An isoleucine, set on a helix among charged side chains, stood out at the binding site of this target, a bacterial N-acetyltransferase domain-containing protein. All structures and changes in binding described here came from computation, not experiment.

Target sequence: MEELITNRLILRQWQESDSADLYEYAKSNLVGPSAGWPPHKDENESKEKIKIFIRNSDTYAIVLKFENKVIGGIGLHRRKPDINLANLAQREIGYVLNPKYWGNSYVPEAVNCLVDYGFNKLNLDIIWCGHYDFNNNSKRVNEKCGFKYRFTRKERLKLLDNKEINILYYSILKSEYFS

Starting binder sequence: SLAEELIAISERIDELEAELDVLYAEFEELRDSGDGSEESERELRELAEYIDRVDREYFNLQNRGR

Predicted starting complex, target first:
Amino acid sequence: MEELITNRLILRQWQESDSADLYEYAKSNLVGPSAGWPPHKDENESKEKIKIFIRNSDTYAIVLKFENKVIGGIGLHRRKPDINLANLAQREIGYVLNPKYWGNSYVPEAVNCLVDYGFNKLNLDIIWCGHYDFNNNSKRVNEKCGFKYRFTRKERLKLLDNKEINILYYSILKSEYFS
Amino acid sequence: SLAEELIAISERIDELEAELDVLYAEFEELRDSGDGSEESERELRELAEYIDRVDREYFNLQNRGR
């Protein structure tokens, strides 16, 4: 994975030594459940998850330069939310951030970095960024980063006791990015 | 062990990605060869529903670390 650098952040491959920083936010009920996964039970679960991040190589650690600390994760994942566009080059951004660092516009900075990388270096046709209907923070990020609403899909979240939820899919088209 | 379980999950993710690539190609071919008949459209809907189920398994396995 290519390391990406912004004004305040480094987006880099995960390392096994990041497990304590990951567990700090992954243990929180404020983080995983808003992104569809349960809190990590202990640091060992976080360490094992890092091995998967390294293997898949589609998820970055968000490093805050000032503190030299991993404060979140952001990925540019293989997904094709609209089957009728399956022939187009597309990825989906997913992210989480340590609640201690919310309110500083770090997520928009990381998202914009991946949007630029996806269109300029990966030659994507579409970049998606969806959120659950209850996640107002993700809604604001999408609006700040220029994502346009496309459609809503109703889902049943098995990991959250089969709760019915709407997933709002937003995207940026290549033509919109370069316009 | 937890380590072995997470490795198996990662391997299952790879398998589902490969299956989805095949299914997307099948969907495109069926759509392109379709004649607009009710049967042709039904076959497309059934394939799309199957692809959606496979994609949901794939998405749920990935959520353990998003």
């Amino acid at each position: 994975m290519e390391e990406l650098i912004t004004n305040r952040l480094i987006l880099r491959q995960w390392q096994e030594s990041d497990s304590a920083d990951l567990y700090e936010y992954a243990k929180s009920n404020l983080v995983g459940p808003s992104a569809g996964w349960p809190p990590h039970k202990d640091e060992n679960e976080s360490k094992e998850k890092i091995k998967i991040f390294i293997r898949n190589s589609d998820t970055y650690a968000i490093v805050l330069k000032f503190e030299n600390k991993v404060i979140g994760g952001i990925g540019l994942h293989r997904r094709k939310p609209d089957i009728n566009l399956a022939n187009l080059a597309q990825r989906e951004i997913g992210y989480v951030l340590n609640p201690k660092y919310w309110g500083n516009s770090y997520v928009p900075e990381a998202v914009n970095c991946l949007v630029d990388y996806g269109f300029n270096k990966l030659n994507l046709d579409i970049i998606w960024c969806g959120h659950y209907d209850f996640n107002n923070n993700s809604k604001r990020v999408n609006e700040k980063c220029g994502f346009k609403y496309r459609f809503t899909r109703k889902e049943r979240l098995k990991l959250l006791d089969n709760k019915e939820i709407n997933i709002l899919y937003y995207s940026i088209l290549k033509s919109e990015y370069f316009s | 062990s937890l380590a072995e379980e997470l490795i198996a999950i990662s391997e299952r993710i790879d398998e589902l990605e490969a299956e989805l690539d095949v299914l997307y190609a099948e969907f495109e071919e069926l759509r392109d060869s379709g004649d607009g008949s009710e049967e042709s459209e039904r076959e497309l809907r059934e394939l799309a529903e199957y692809i959606d189920r496979v994609d949901r398994e794939y998405f749920n396995l990935q959520n353990r670390g998003r």

The binder was a 66-residue minibinder with two helices. The first ran from that isoleucine, target Ile52, to the target loop spanning Arg78 to Asn87. The second faced the same loop and the target strand carrying Arg153 and Glu155, then ended in a short tail. Each mutant was one replacement in the best design so far and was compared with it.

The replacement p.Ser10Ala changed a first-helix serine that touched target Ile52 and Arg55 and hydrogen-bonded to the arginine. This mutant was a far better predicted binder and became the best design so far. Alanine kept both neighbors without the hydrogen bond. A small, nonpolar, helix-favoring residue probably suited the isoleucine and the arginine's hydrocarbon stem better than a hydroxyl did.

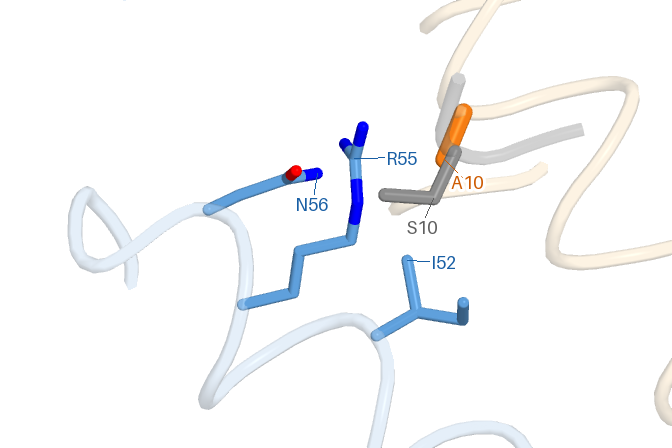
Binder p.Ser10Ala, with the old side chain in gray, the new one in orange, and target Ile52, Arg55 and Asn56 in blue. Here and below, any dashes link polar atoms that lie close in one sampled model; only those that persist from model to model count as bonds in the text.

In the second helix, p.Asn60Phe removed an asparagine that hydrogen-bonded to the backbone of target Arg156 and Lys158. The predicted effect was negative, and Asn60 stayed. Phenylalanine reached target Leu157 and Leu159, but this nonpolar contact apparently could not repay the lost backbone bonds.

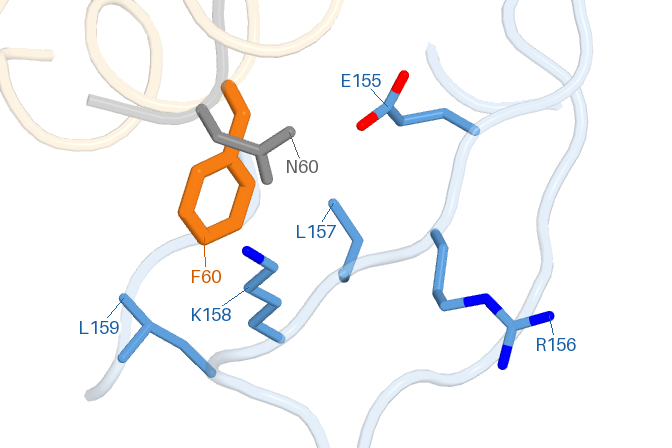
Binder p.Asn60Phe beside target residues Glu155 through Leu159.

Next door, p.Phe59Ser took away a ring that rested against target Arg79, Glu155 and Ile167. It was predicted to impair binding and was dropped. Serine hydrogen-bonded to Arg79 but reached neither of the others, and binder Arg56 lost its salt bridge to Glu155. The position seemed to need bulk more than a polar partner.

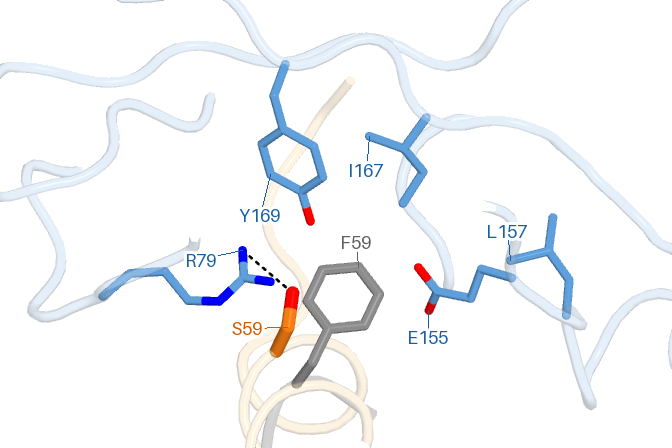
Binder p.Phe59Ser near target Arg79, Glu155 and Ile167.

With p.Glu28Val, the change fell late in the first helix, where glutamate lay against target Asn87. The replacement was expected to enhance affinity greatly and was carried forward alongside Ala10. Valine touched both Ala86 and Asn87 of the target loop. The gain may have come from that added contact or from removing an acid that had no charged target partner.

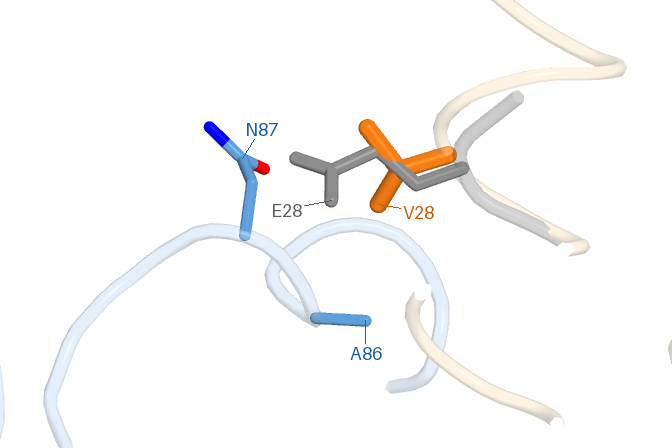
Binder p.Glu28Val with target Ala86 and Asn87.

In the tail, p.Gly65Phe replaced a glycine that only grazed target Trp37. It was predicted to stabilize the complex and joined Ala10 and Val28 in the best design so far. The ring settled against target Lys49, Ile52 and Phe53, probably covering nonpolar surface that glycine had left open. Binder Gln62 also gained a hydrogen bond to the backbone of target Arg78.

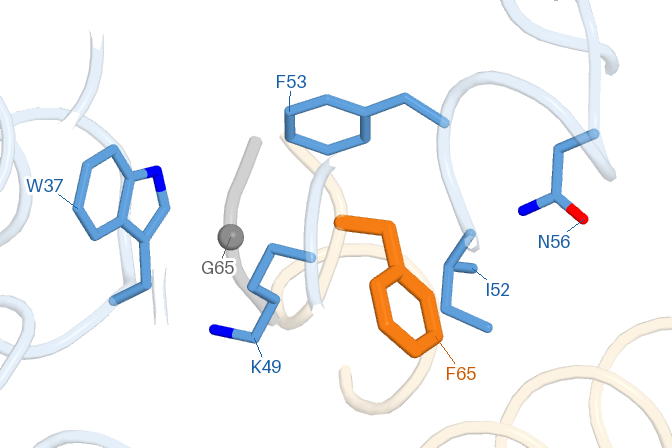
Binder p.Gly65Phe among target Trp37, Lys49, Ile52 and Phe53.

The mutant p.Phe59Trp enlarged the second-helix ring that met target Arg79, Glu155 and Ile167. Predicted binding was about the same, so phenylalanine remained. Tryptophan held those contacts and added target Leu157. Together with the serine result, this suggested that an aromatic ring was useful here and that phenylalanine was already large enough.

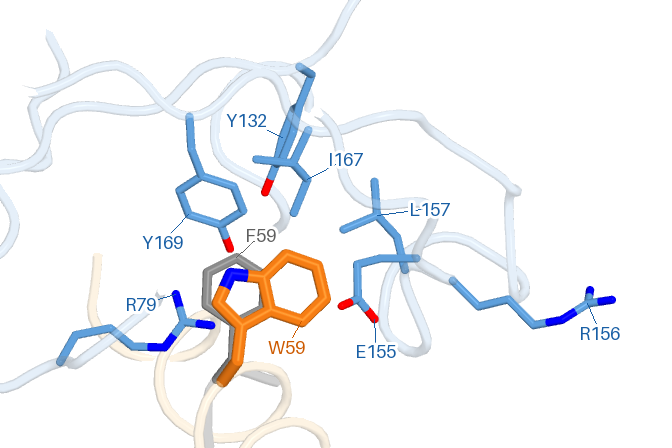
Binder p.Phe59Trp near target Arg79, Glu155, Leu157 and Ile167.

Early in the first helix, p.Leu6Arg exchanged a leucine nestled among target Glu48, Lys49 and Ile52. The result was a poorer predicted binder, and leucine was kept. Arginine still touched Glu48 and Ile52 but formed no salt bridge, while binder Ala10 lost contact with Ile52. The long, charged side chain probably disturbed the close fit between the helices.

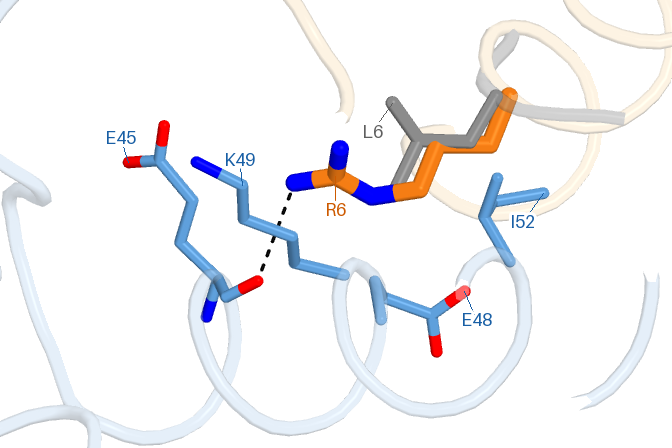
Binder p.Leu6Arg facing target Glu45, Glu48, Lys49 and Ile52.

The replacement p.Asp55Ser removed a second-helix acid that formed salt bridges with target Arg79 and Arg153. Expected affinity hardly moved, and the mutant was not adopted. Serine had no lasting contact with the target. The bridges may have added little overall, as often happens when water competes for surface charges.

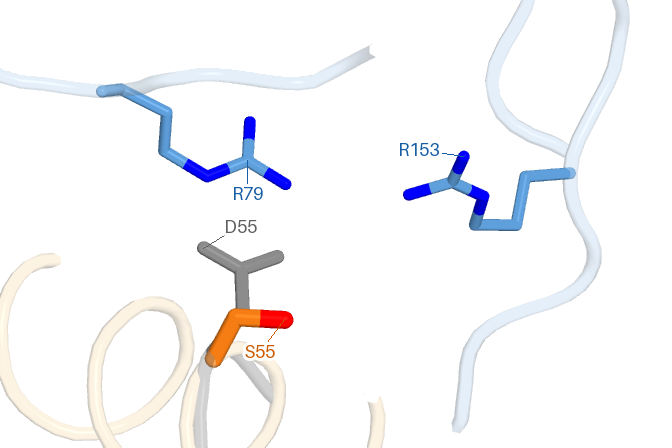
Binder p.Asp55Ser with target Arg79 and Arg153.

Back in the first helix, p.Ala10Phe put a ring where alanine sat against target Ile52 and Arg55. It was predicted to destabilize the complex, so alanine stayed. Phenylalanine touched the same pair, but the salt bridge from binder Asp14 to Arg55 disappeared. Since alanine outdid both serine and phenylalanine, the spot appeared to favor a side chain that was both nonpolar and small.

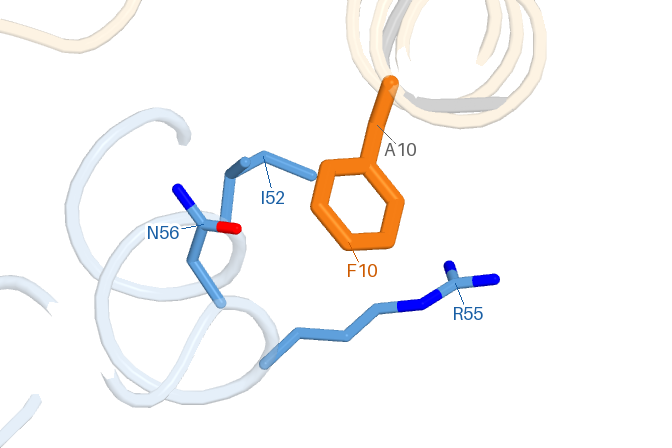
Binder p.Ala10Phe beside target Ile52, Arg55 and Asn56.

Midway along that helix, p.Asp21Leu replaced an aspartate paired with target Arg78. The predicted effect was neutral, and aspartate was retained. Leucine found no stable partner on the target. Binder Glu17 still bridged to Arg78, which perhaps made a second acid dispensable.

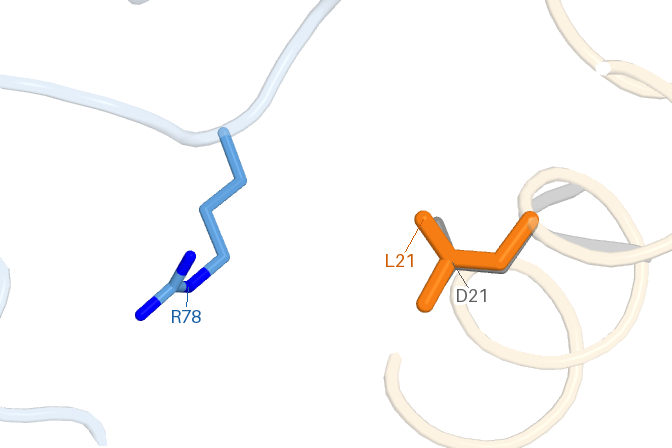
Binder p.Asp21Leu with target Arg78.

A charge reversal, p.Asp52Lys, altered a second-helix aspartate that formed a salt bridge with target Arg153. It left predicted binding essentially unchanged and was set aside. Lysine made no persistent target contact, and binder Arg56 no longer lay close to Arg153. Relief of that repulsion might have offset the lost bridge, or the bridge may simply have mattered little.

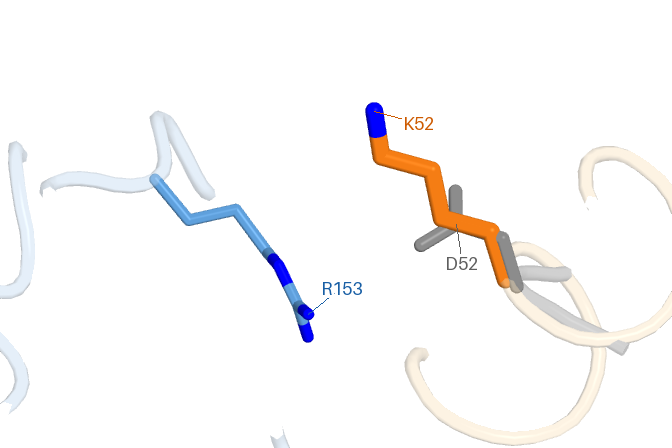
Binder p.Asp52Lys with target Arg153.

The mutant p.Val28Lys swapped out the first-helix valine next to target Ala86 and Asn87. It was an equally good predicted binder, or nearly so, and valine stayed. Lysine touched only Asn87. Because the Ala86 contact could go at no clear cost, the earlier gain here probably owed more to losing glutamate than to valine itself.

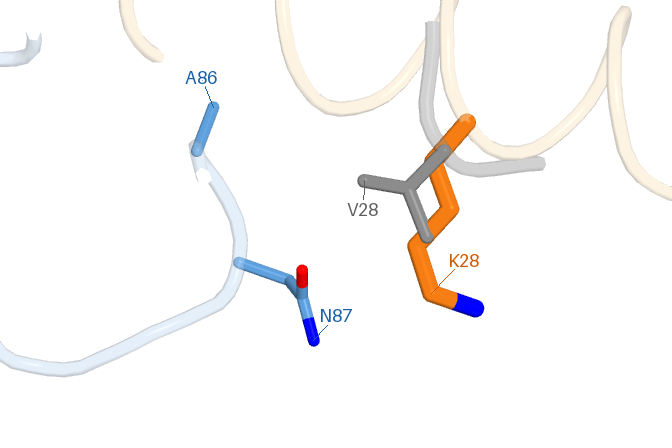
Binder p.Val28Lys beside target Ala86 and Asn87.

One helical turn away, p.Tyr24Trp changed a tyrosine lying across target Lys80, Ile83 and Ala86. It was expected neither to enhance nor to reduce affinity appreciably, and was not kept. Tryptophan held on to Lys80 and Ala86 but lost Ile83, so the larger ring seemed to offer no better fit.

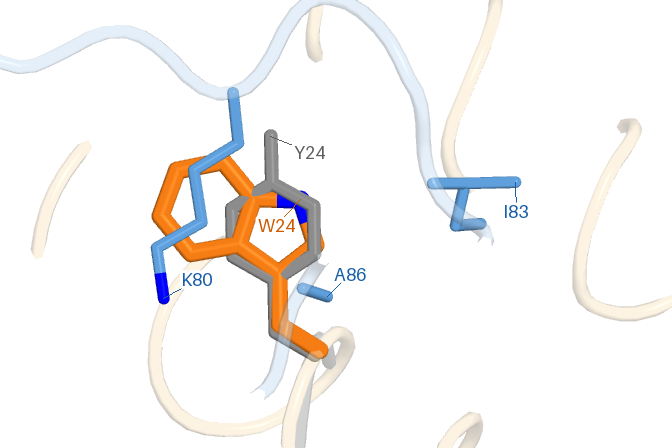
Binder p.Tyr24Trp with target Lys80, Ile83 and Ala86.

At the same position, p.Tyr24Glu put an acid in place of the ring that met target Lys80, Ile83 and Ala86. The predicted stability of the complex was little altered, and tyrosine remained. Glutamate formed salt bridges with target Arg78 and Lys80, but the Ile83 contact went, as did the bridge from binder Glu17 to Arg78. These gains and losses plausibly canceled.

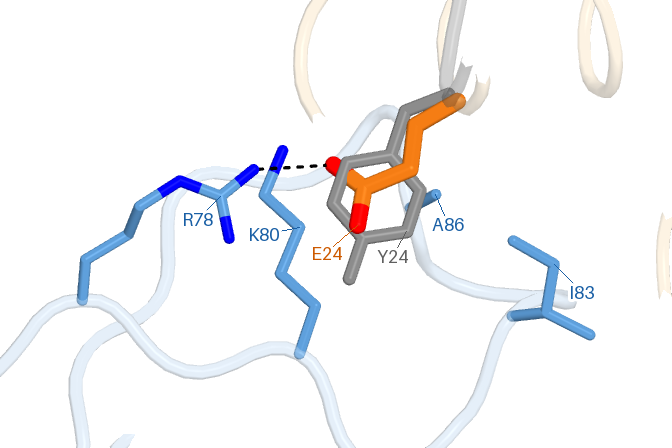
Binder p.Tyr24Glu among target Arg78, Lys80, Ile83 and Ala86.

Near the binder's amino terminus, p.Leu2Glu replaced a leucine that leaned on target Glu45 and Glu48. No clear change in binding was predicted, so leucine stayed. Glutamate paired with target Lys41 but also sat near the negative Glu45, and attraction and repulsion may have balanced.

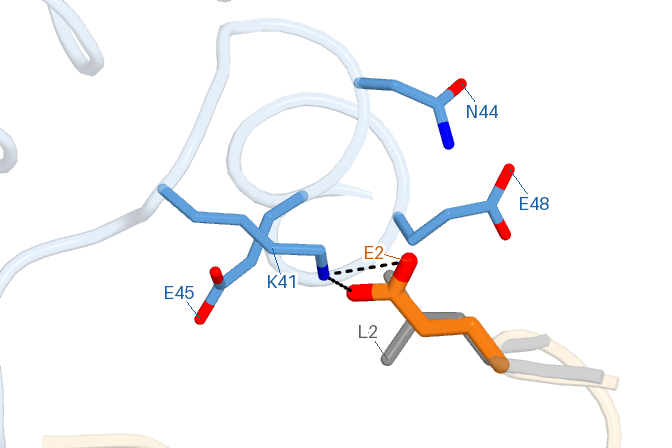
Binder p.Leu2Glu facing target Lys41, Asn44, Glu45 and Glu48.

The replacement p.Asp52Glu lengthened the second-helix acid that bridged to target Arg153. Its predicted effect was negligible, and it was not carried forward. Despite keeping the charge, glutamate did not hold a contact with the target. As with lysine at this position, the result suggested that the bridge was expendable.

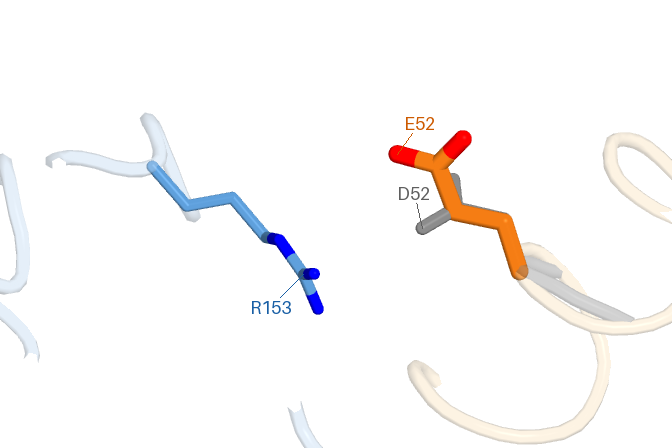
Binder p.Asp52Glu with target Arg153.

The best design overall was p.Ser10Ala/p.Glu28Val/p.Gly65Phe. It was a far better predicted binder than the starting design, and its interface was modeled with confidence.

Final binder sequence: SLAEELIAIAERIDELEAELDVLYAEFVELRDSGDGSEESERELRELAEYIDRVDREYFNLQNRFR

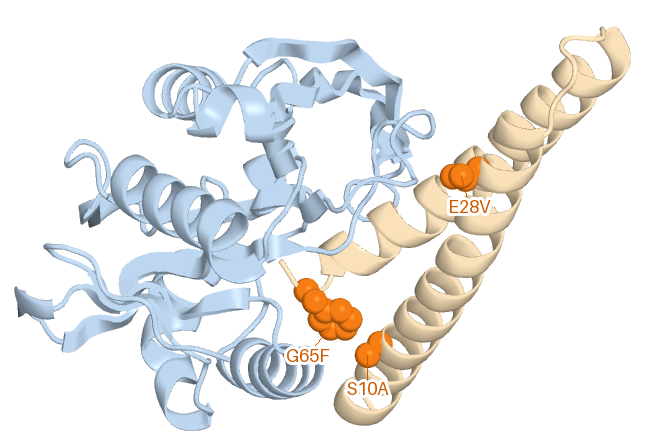
The whole final complex, with the target in pale blue, the binder in pale orange and the side chains of p.Ser10Ala/p.Glu28Val/p.Gly65Phe as orange spheres.

The predictions favored a binder that surrounded target Ile52 with nonpolar side chains of fitting size: leucine at binder position 6, alanine at 10 and phenylalanine at 65. On the second helix, they favored an aromatic ring at 59, against target Arg79, Glu155 and Ile167, and an asparagine at 60 to bond with the target backbone. At binder position 28, valine and lysine served about equally. Binder positions 2, 21, 24, 52 and 55 tolerated the replacements tried, although only one at a time, and new salt bridges from positions 2 and 24 brought no predicted gain. The choices to avoid in the binder, by these predictions, were arginine at 6, serine or a bulky ring at 10, glutamate at 28, a small polar residue at 59, glycine at 65, and trading the hydrogen bonds at 60 for nonpolar contact.